# Mutating a helical minibinder against a streptococcal Ig domain-containing protein

The target, all or part of an Ig domain-containing protein from Streptococcaceae: MITADDATVTEKAPISPIPVTVTDEDDDTIAIDPNDVTGLPDGLAYNPATEAIEGTPTVSDWGTTEESRDFPVEIKATDGAGNEATKTITITVQRDTDGDGDPDVTDPDDDGIKDEDDKNPKTDT

The starting binder, 63 residues long: SRYMLEKMKDILEMQIKLLKEEIDKRMKAAPNEPKTQPEVRMMVKMLRMLRMMLKKVKKALAQ

Predicted starting complex, target first:
């Protein structure tokens, strides 16, 4: 009874919280220890008060051409009787090199102008 | 009595709210090391206990 969905977030900006809730068979909410949510990107943590993953993710080791990275996140819940459940979601972190809150892939300057100014572009190679 | 059960329910709901506010405050004060905070772990155990007590009170009120 772990409710959580995959999410896509942008590095270096506070994320929209990713809801993670656990209920028992009676639909009662079970509190999750933040230590039982593992695999999070740096800067993110599970907040049991808001029942969500929150924070500002960072990736320090982007590859030269890497624009996003998938993080498998494991959510483990244990009730008072010792019963254990797990769920894995994927958090995708999009690269944001200049930290402006927009992923690098979202806005190439799309002016649509073909400014090649070469009358015979195919003949020069 | 039903009146006393409803008062207990209100008290437990307020205690849960205040505990959640304190947990949130601590989680936001240490964003880089939230999972190593022993006080947060203790508060999660308290939250679970308070919710269990509230469940019993709500069950008694539903009779």
């Amino acid at each position: 009874m772990i409710t959580a969905d995959d999410a896509t977030v942008t590095e270096k900006a506070p994320i929209s919280p990713i809801p993670v809730t656990v209920t028992d068979e009676d639909d009662d909410t079970i509190a999750i220890d933040p230590n039982d949510v593992t695999g999070l990107p740096d800067g993110l943590a599970y907040n049991p008060a808001t029942e969500a993953i929150e924070g500002t993710p960072t990736v320090s080791d982007w590859g030269t051409t890497e624009e996003s990275r998938d993080f498998p996140v494991e959510i483990k819940a244990t009730d008072g009787a010792g019963n254990e459940a797990t769920k894995t979601i994927t958090i995708t972190v999009q690269r944001d090199t200049d930290g402006d809150g927009d992923p690098d892939v979202t806005d190439p300057d799309d002016d649509g102008i073909k400014d090649e100014d070469d009358k015979n572009p195919k003949t020069d190679t | 009595s039903r009146y006393m059960l409803e008062k207990m329910k209100d008290i437990l709901e307020m205690q849960i709210k205040l505990l959640k506010e304190e947990i949130d405050k601590r989680m936001k004060a240490a964003p880089n090391e939230p999972k190593t905070q022993p006080e947060v772990r203790m508060m999660v155990k308290m939250l679970r206990m308070l919710r269990m007590m509230l469940k019993k009170v709500k069950k008694a009120l539903a009779q």

The binder lays two helices across a site made largely of loops. There the target offers small nonpolar side chains (Ala31, Pro34, Pro48, Ala49), polar ones (Thr29, Asn35, Asn47) and many acids, including Asp26, Asp28, Asp33, Glu51 and Glu54.

All structures and outcomes here come from computer prediction, with nothing measured at the bench. Each step mutates the parent, meaning the best design so far.

## Ile23Lys + Met27Glu

On the binder's first helix, Ile23 rests on target Pro48 and Ala49, and Met27 on target Pro34, Asn47 and Pro48. What happens when both become charged?

Predicted affinity falls sharply, and the parent stays. The variant has no reliable placement on the target, probably because charges are costly to bury against a largely nonpolar patch.

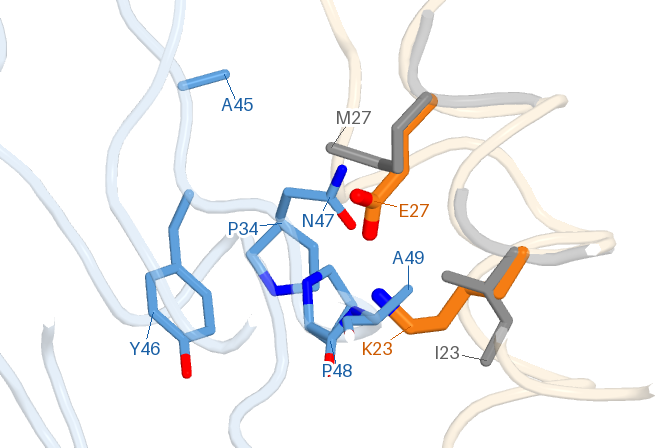
Ile23Lys and Met27Glu laid onto the parent's pose, with old side chains gray, new ones orange and target residues, including Pro34, Pro48 and Ala49, blue. Here and below, any dashes link polar atoms that lie close in one sampled model; the text follows the consensus of the predictions, so the two can differ.

## Val44Asn + Arg48Tyr

On the binder's second helix, Val44 sits against target Ala31 and Pro48, while Arg48 grazes target Ile30 and Thr78. How do an amide and an aromatic ring fare there?

The modelled interface deteriorates, so both are dropped. No dependable pose emerges. Asparagine may be too polar for valine's nonpolar seat, though the tyrosine could also be responsible.

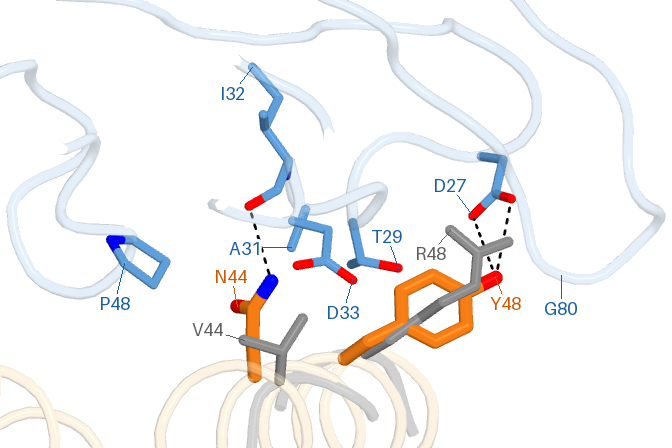
Val44Asn and Arg48Tyr near target Ala31, Ile32, Pro48 and Gly80.

## Asp24Ser + Arg51Lys

Binder Asp24 hydrogen-bonds to target Asn47, close to the like charge of Glu54. Binder Arg51 touches target Thr29 and forms a salt bridge with Glu51. What do serine and lysine change?

Computed binding holds level, and the parent is kept. Serine preserves the bond to target Asn47, while lysine keeps the salt bridge and hydrogen-bonds to target Thr29. Binder Lys28 loses its bridge to target Glu54, which may offset any gain.

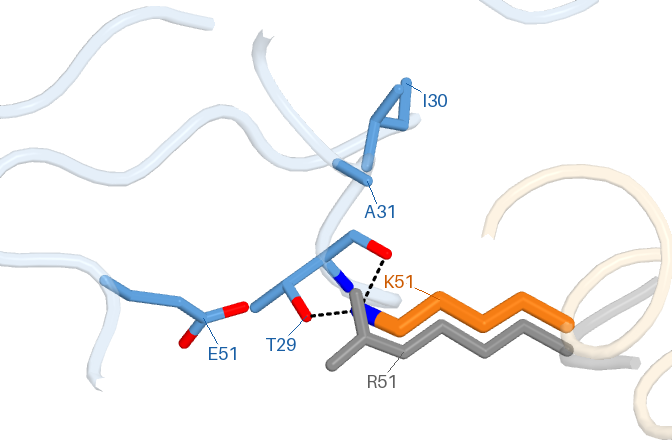
Arg51Lys beside target Thr29, Ile30, Ala31 and Glu51.

## Lys20Trp + Lys55Tyr

Binder Lys20 leans on target Ala49, and binder Lys55 pairs with target Asp24, Asp26 and Asp28. What if both turn aromatic?

The variant is far inferior by the score and is discarded. Its position on the target is uncertain. Lost charge pairing could be the cause, as could the difficulty of fitting bulky rings.

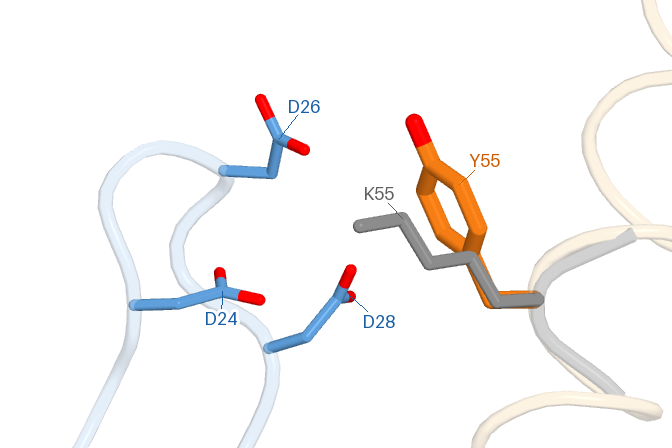
Lys55Tyr laid onto the parent's pose beside target Asp24, Asp26 and Asp28.

## Arg48Asn + Lys55Leu

Suppose binder Arg48, which only brushes target Ile30 and Thr78, becomes asparagine, and binder Lys55 faces its aspartate partners as a leucine. What follows?

Predicted affinity is about unchanged, and neither mutation is kept. The asparagine hydrogen-bonds to the backbone of target Ala31, the leucine lies against target Asp28, and binder Val44 reaches target Ile32. The lysine's salt bridges thus seem replaceable, at least alongside these new contacts.

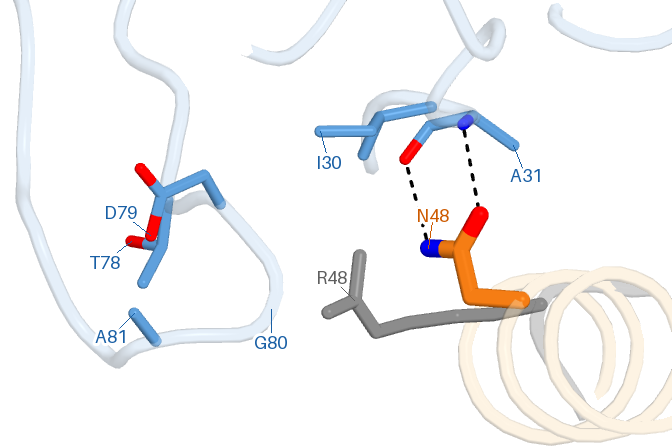
Arg48Asn among target Ile30, Ala31, Thr78 and Asp79.

## Lys20Arg + Val44Arg

What does arginine do in place of binder Lys20, on target Ala49, and binder Val44, on target Ala31 and Pro48?

Computed binding goes down steeply, leaving the parent in place. No trustworthy complex is predicted. Lysine to arginine is a mild swap, so the likelier cause is a long, charged side chain in valine's small nonpolar space.

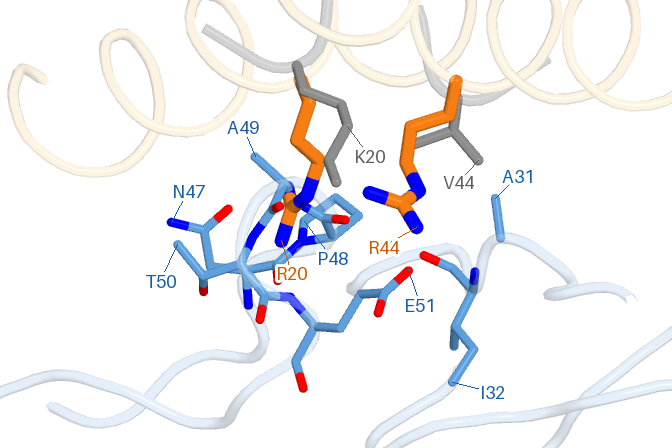
Lys20Arg and Val44Arg laid onto the parent's pose near target Ala31, Pro48, Ala49 and Glu51.

## Lys35Leu + Val44Met

Binder Lys35 touches target Asn35, and binder Val44 meets target Ala31 and Pro48. How does the site respond to nonpolar replacements?

The modelled interface deteriorates, and the pair is set aside. The new contacts cannot be read with confidence. If methionine is the cause, binder position 44 may need a compact shape as well as a nonpolar surface.

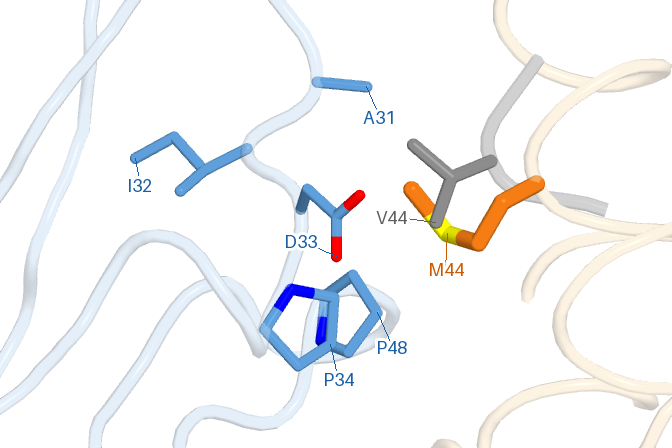
Val44Met beside target Ala31, Asp33, Pro34 and Pro48.

## Asp24Asn + Pro38Lys

Binder Asp24 bonds to target Asn47, whereas binder Pro38 has no lasting contact. Does it matter if one loses a negative charge and the other gains a positive one?

By the score, the variant ties with the parent, which stays. The asparagine keeps the hydrogen bond and touches target Ala49, while the lysine finds no partner. Binder Arg48 gains a salt bridge to target Asp36, but binder Arg41 and Arg51 lose theirs, so the shifts may cancel.

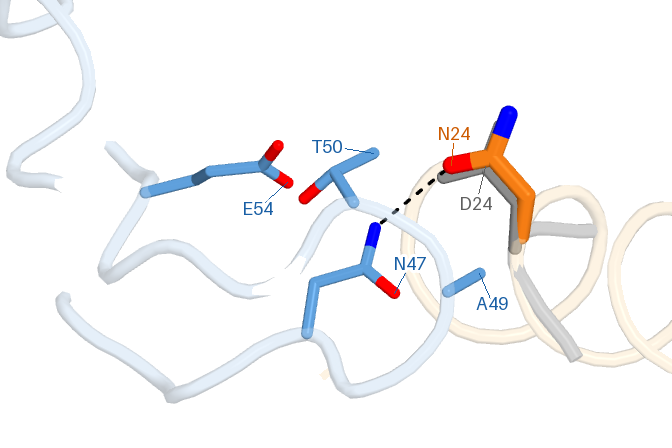
Asp24Asn near target Asn47, Ala49, Thr50 and Glu54.

## Arg48Asn + Arg51Gln

Binder Arg48 skims target Ile30 and Thr78, and binder Arg51 engages target Thr29 and Glu51. What if both become neutral amides?

Computed binding scarcely moves, and the parent remains. The asparagine again bonds to the backbone of target Ala31, while the glutamine only grazes target Thr29 and Ala31. Either the lost bridge to target Glu51 is worth little or the new bond makes up for it.

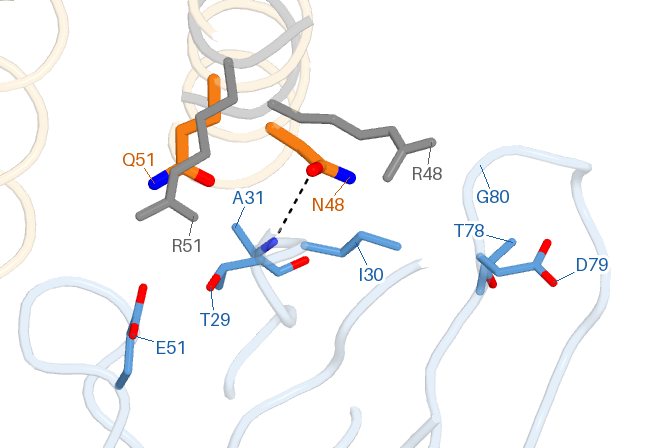
Arg48Asn and Arg51Gln with target Thr29, Ala31, Glu51 and Thr78.

## Ile23Ala + Arg48Tyr

Binder Ile23 covers target Pro48 and Ala49, and binder Arg48 lightly meets target Ile30 and Thr78. What comes of trimming the first and making the second aromatic?

Predicted affinity falls, and the mutations are dropped. The binder has no clear pose. Alanine probably covers the target proline poorly, but Arg48Tyr also appears in an earlier loss and may share the blame.

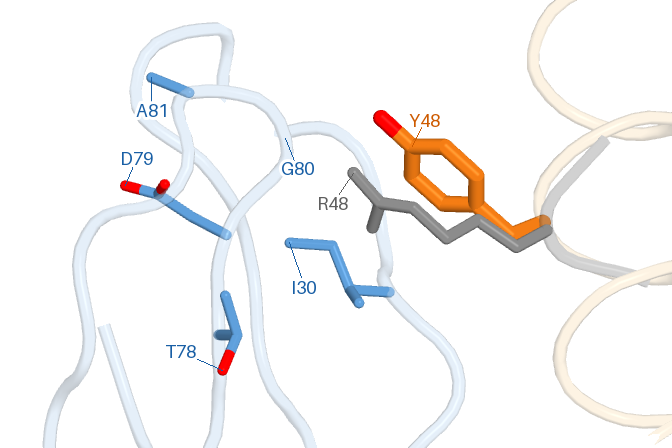
Arg48Tyr near target Ile30, Thr78, Asp79 and Gly80.

## Pro34Thr + Arg51Asn

The binder's own Pro34 rests on target Ala45, and its Arg51 reaches target Thr29 and Glu51. How do small polar residues compare?

The modelled interface is about as good as before, so the parent stands. The threonine just brushes target Asn35, and the asparagine target Thr29 and Ala31. Compensation may come from binder Lys20, now paired with target Glu51, and binder Thr36, now against target Pro34.

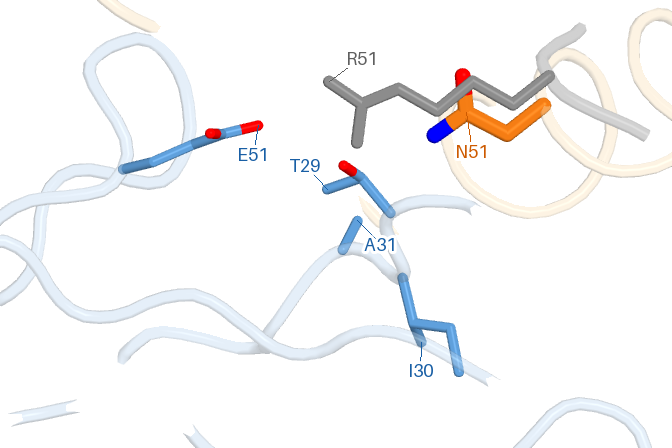
Arg51Asn beside target Thr29, Ile30, Ala31 and Glu51.

## Arg51Lys + Leu61Ile

Binder Arg51 contacts target Thr29 and Glu51, while binder Leu61 makes no steady contact. What do two conservative swaps bring?

Predicted affinity rises, and this variant becomes the parent. The lysine retains the bridge to target Glu51 and hydrogen-bonds to both backbone and side chain of target Thr29. The isoleucine stays off the interface, binder Arg41 loses its bridge to target Asp33, and binder Lys55 stops packing against target Asp28.

The new bonds may help, but they also form in Asp24Ser + Arg51Lys without a gain, so contacts do not fully explain the result.

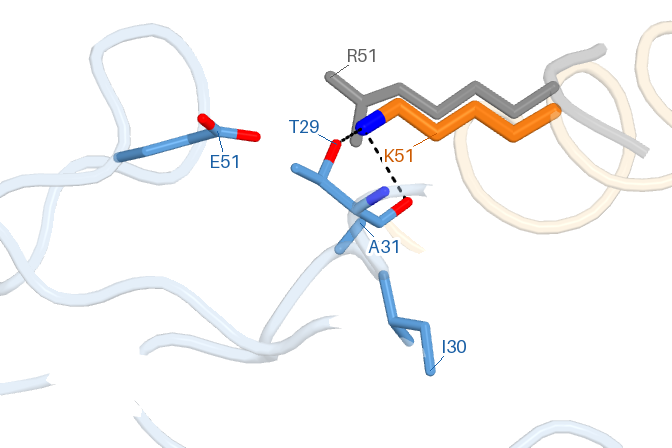
Arg51Lys with target Thr29, Ile30, Ala31 and Glu51.

## Met27Leu + Lys55Tyr

Binder Met27 spans target Pro34, Asn47 and Pro48, and binder Lys55 pairs with the target's aspartate cluster. Can leucine and tyrosine take their places?

The modelled interface deteriorates badly, with no credible pose, and the parent is retained. Branched leucine may fit less well than flexible methionine. Lys55Tyr also features in an earlier large loss, whereas leucine is tolerated there, so the ring is more suspect than the missing charge.

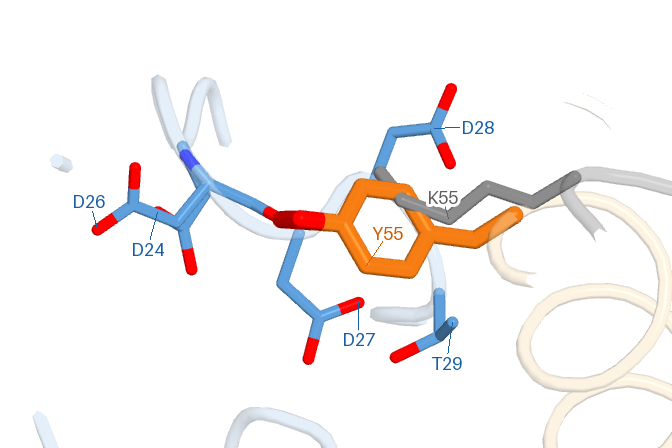
Lys55Tyr near target Asp24, Asp26, Asp28 and Thr29.

## Met27Asp + Lys59Arg

What happens if binder Met27, on target Pro34, Asn47 and Pro48, becomes aspartate, while binder Lys59, bridged to target Asp26, becomes arginine?

Computed binding goes down a long way, and neither is carried forward. The variant cannot be placed reliably. Since arginine preserves the charge, suspicion falls on the short acid, which is ill suited to covering proline rings on an already acidic target.

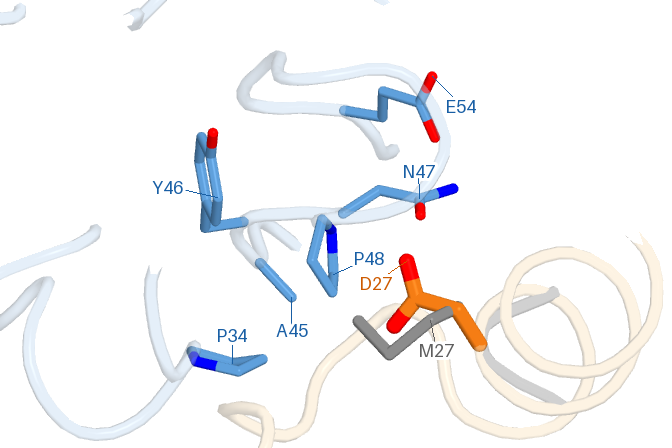
Met27Asp laid onto the parent's pose by target Pro34, Asn47, Pro48 and Glu54.

## Gln37Arg + Pro38Lys

Neither Gln37 nor Pro38, early in the binder's second helix, touches the target consistently. What do positive side chains do here?

The variant is far superior by the score and becomes the parent. The arginine lies along target Pro34 and Asn35, hydrogen-bonding to the proline's backbone and to the asparagine. Binder Arg41 regains its bridge to target Asp33, while binder Pro34 and Lys35 lose some packing.

The arginine's contacts probably explain much of the gain. The new lysine has no steady partner, though replacing proline could help the helix present its neighbor.

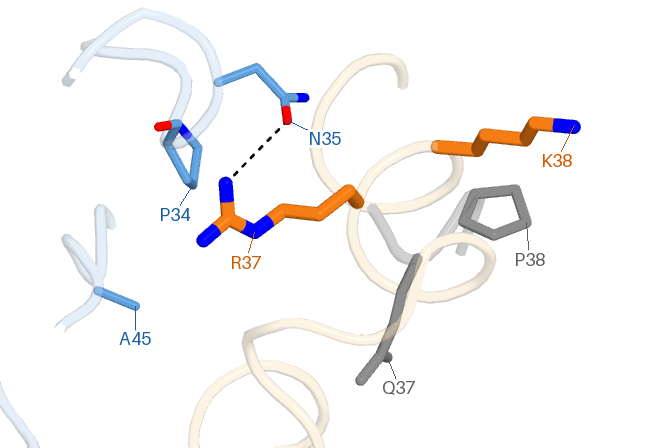
Gln37Arg and Pro38Lys near target Pro34, Asn35 and Ala45.

## Lys28His + Lys51Thr

Binder Lys28 pairs with target Glu54. In this parent, binder Lys51 touches target Thr29 and bonds to the backbone of target Ile30. How do shorter side chains fare?

Predicted affinity falls, so both lysines stay. The histidine makes only glancing contact with target Asn47 and Glu54, and the threonine with target Thr29. Losing the salt bridge, the backbone bond or both is the likely cost.

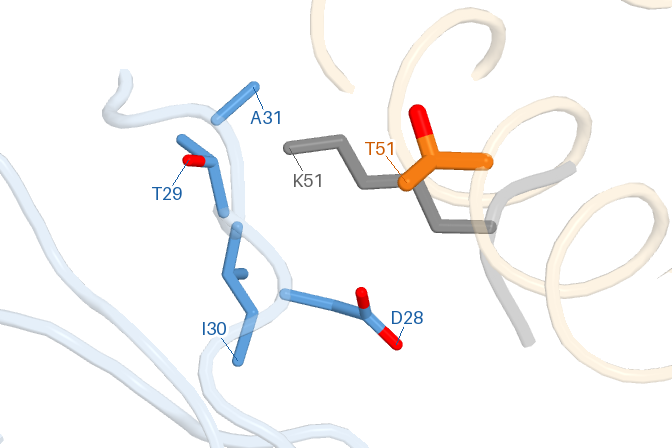
Lys51Thr beside target Asp28, Thr29, Ile30 and Ala31.

## Arg37Gln + Arg41Ser

Binder Arg37 holds target Pro34 and Asn35, and binder Arg41 pairs with target Asp33. What if the first reverts to glutamine and the second becomes serine?

Computed binding goes down, and the arginines are kept. Glutamine hardly reaches the target loop, while serine offers target Asp33 a hydrogen bond in place of the salt bridge. Binder Met27 and Leu47 also lose packing on target Pro34 and Ala31, respectively. This supports a role for binder Arg37 without isolating it.

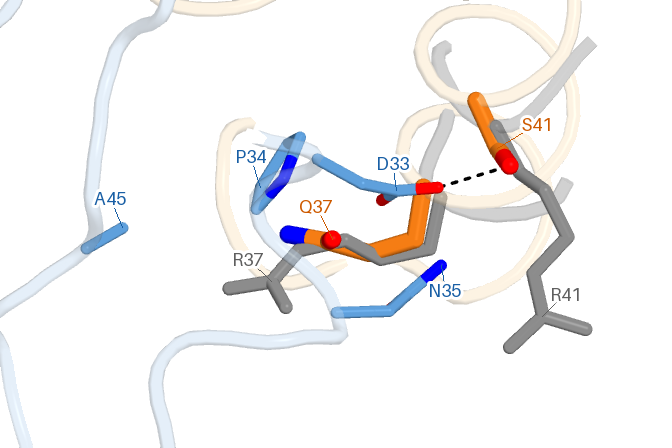
Arg37Gln and Arg41Ser near target Asp33, Pro34 and Asn35.

## Met14Ile + Lys51Arg

Binder Met14 has no regular contact, and binder Lys51 meets target Thr29 and the Ile30 backbone. What do isoleucine and a return to arginine change?

Predicted affinity stays about the same, and the parent is kept. The arginine touches target Thr29 without the backbone bond. Binder Val44 gains target Ile32, and binder Arg41 loses its salt bridge. Lysine therefore seems to hold no clear advantage at position 51 in this setting.

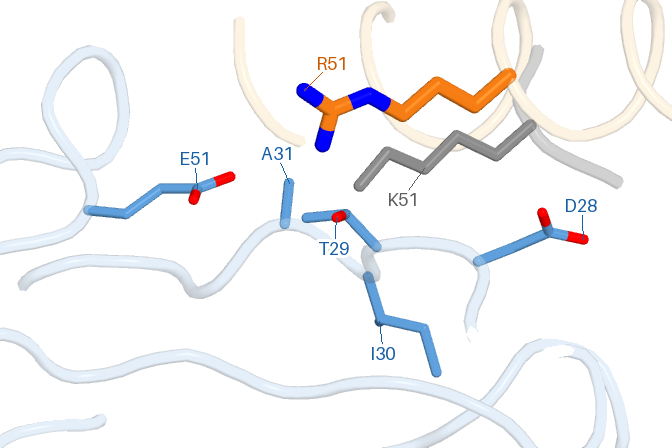
Lys51Arg beside target Thr29, Ile30, Ala31 and Glu51.

## Gln37Arg + Pro38Lys + Arg51Lys + Leu61Ile

The best design carries these four mutations. It is far superior to the start by the score, and its interface is predicted with confidence.

Its sequence: SRYMLEKMKDILEMQIKLLKEEIDKRMKAAPNEPKTRKEVRMMVKMLRMLKMMLKKVKKAIAQ

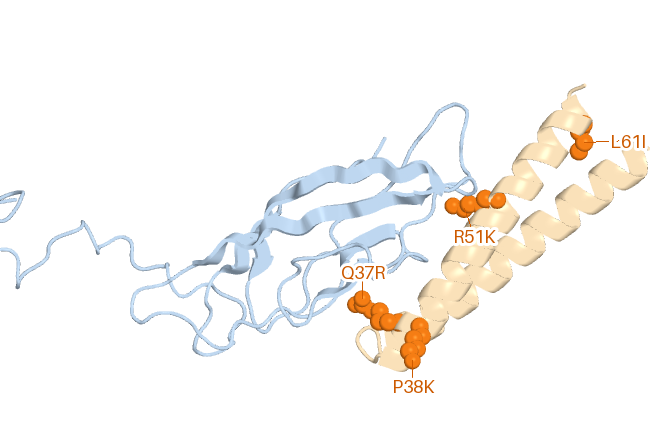
The whole final complex, with the target pale blue, the binder pale orange and the side chains that differ from the start as orange spheres.

What does this target want from a binder?

The predictions favor a nonpolar center, with binder Ile23, Met27 and a compact Val44 covering target Ala31, Pro34, Pro48 and Ala49. Every step that alters one of these positions lowers predicted affinity, always steeply when a charge goes in, although each includes a second mutation.

Around that center, they favor long, positive side chains. Foremost is binder Arg37 on target Pro34 and Asn35, introduced together with binder Lys38. Binder Arg41 faces target Asp33, binder Lys28 faces target Glu54, and lysine or arginine at binder position 51 lies on target Thr29. Individual salt bridges often appear exchangeable, and binder positions 24, 48 and 51 accept some neutral polar residues.

The predictions argue against charged, polar or reshaped side chains in the center, and against shortening binder residues 37 and 41, or 28 and 51, together. Tyrosine at binder position 48 or 55 also warrants caution, as it appears only in variants with weaker computed binding.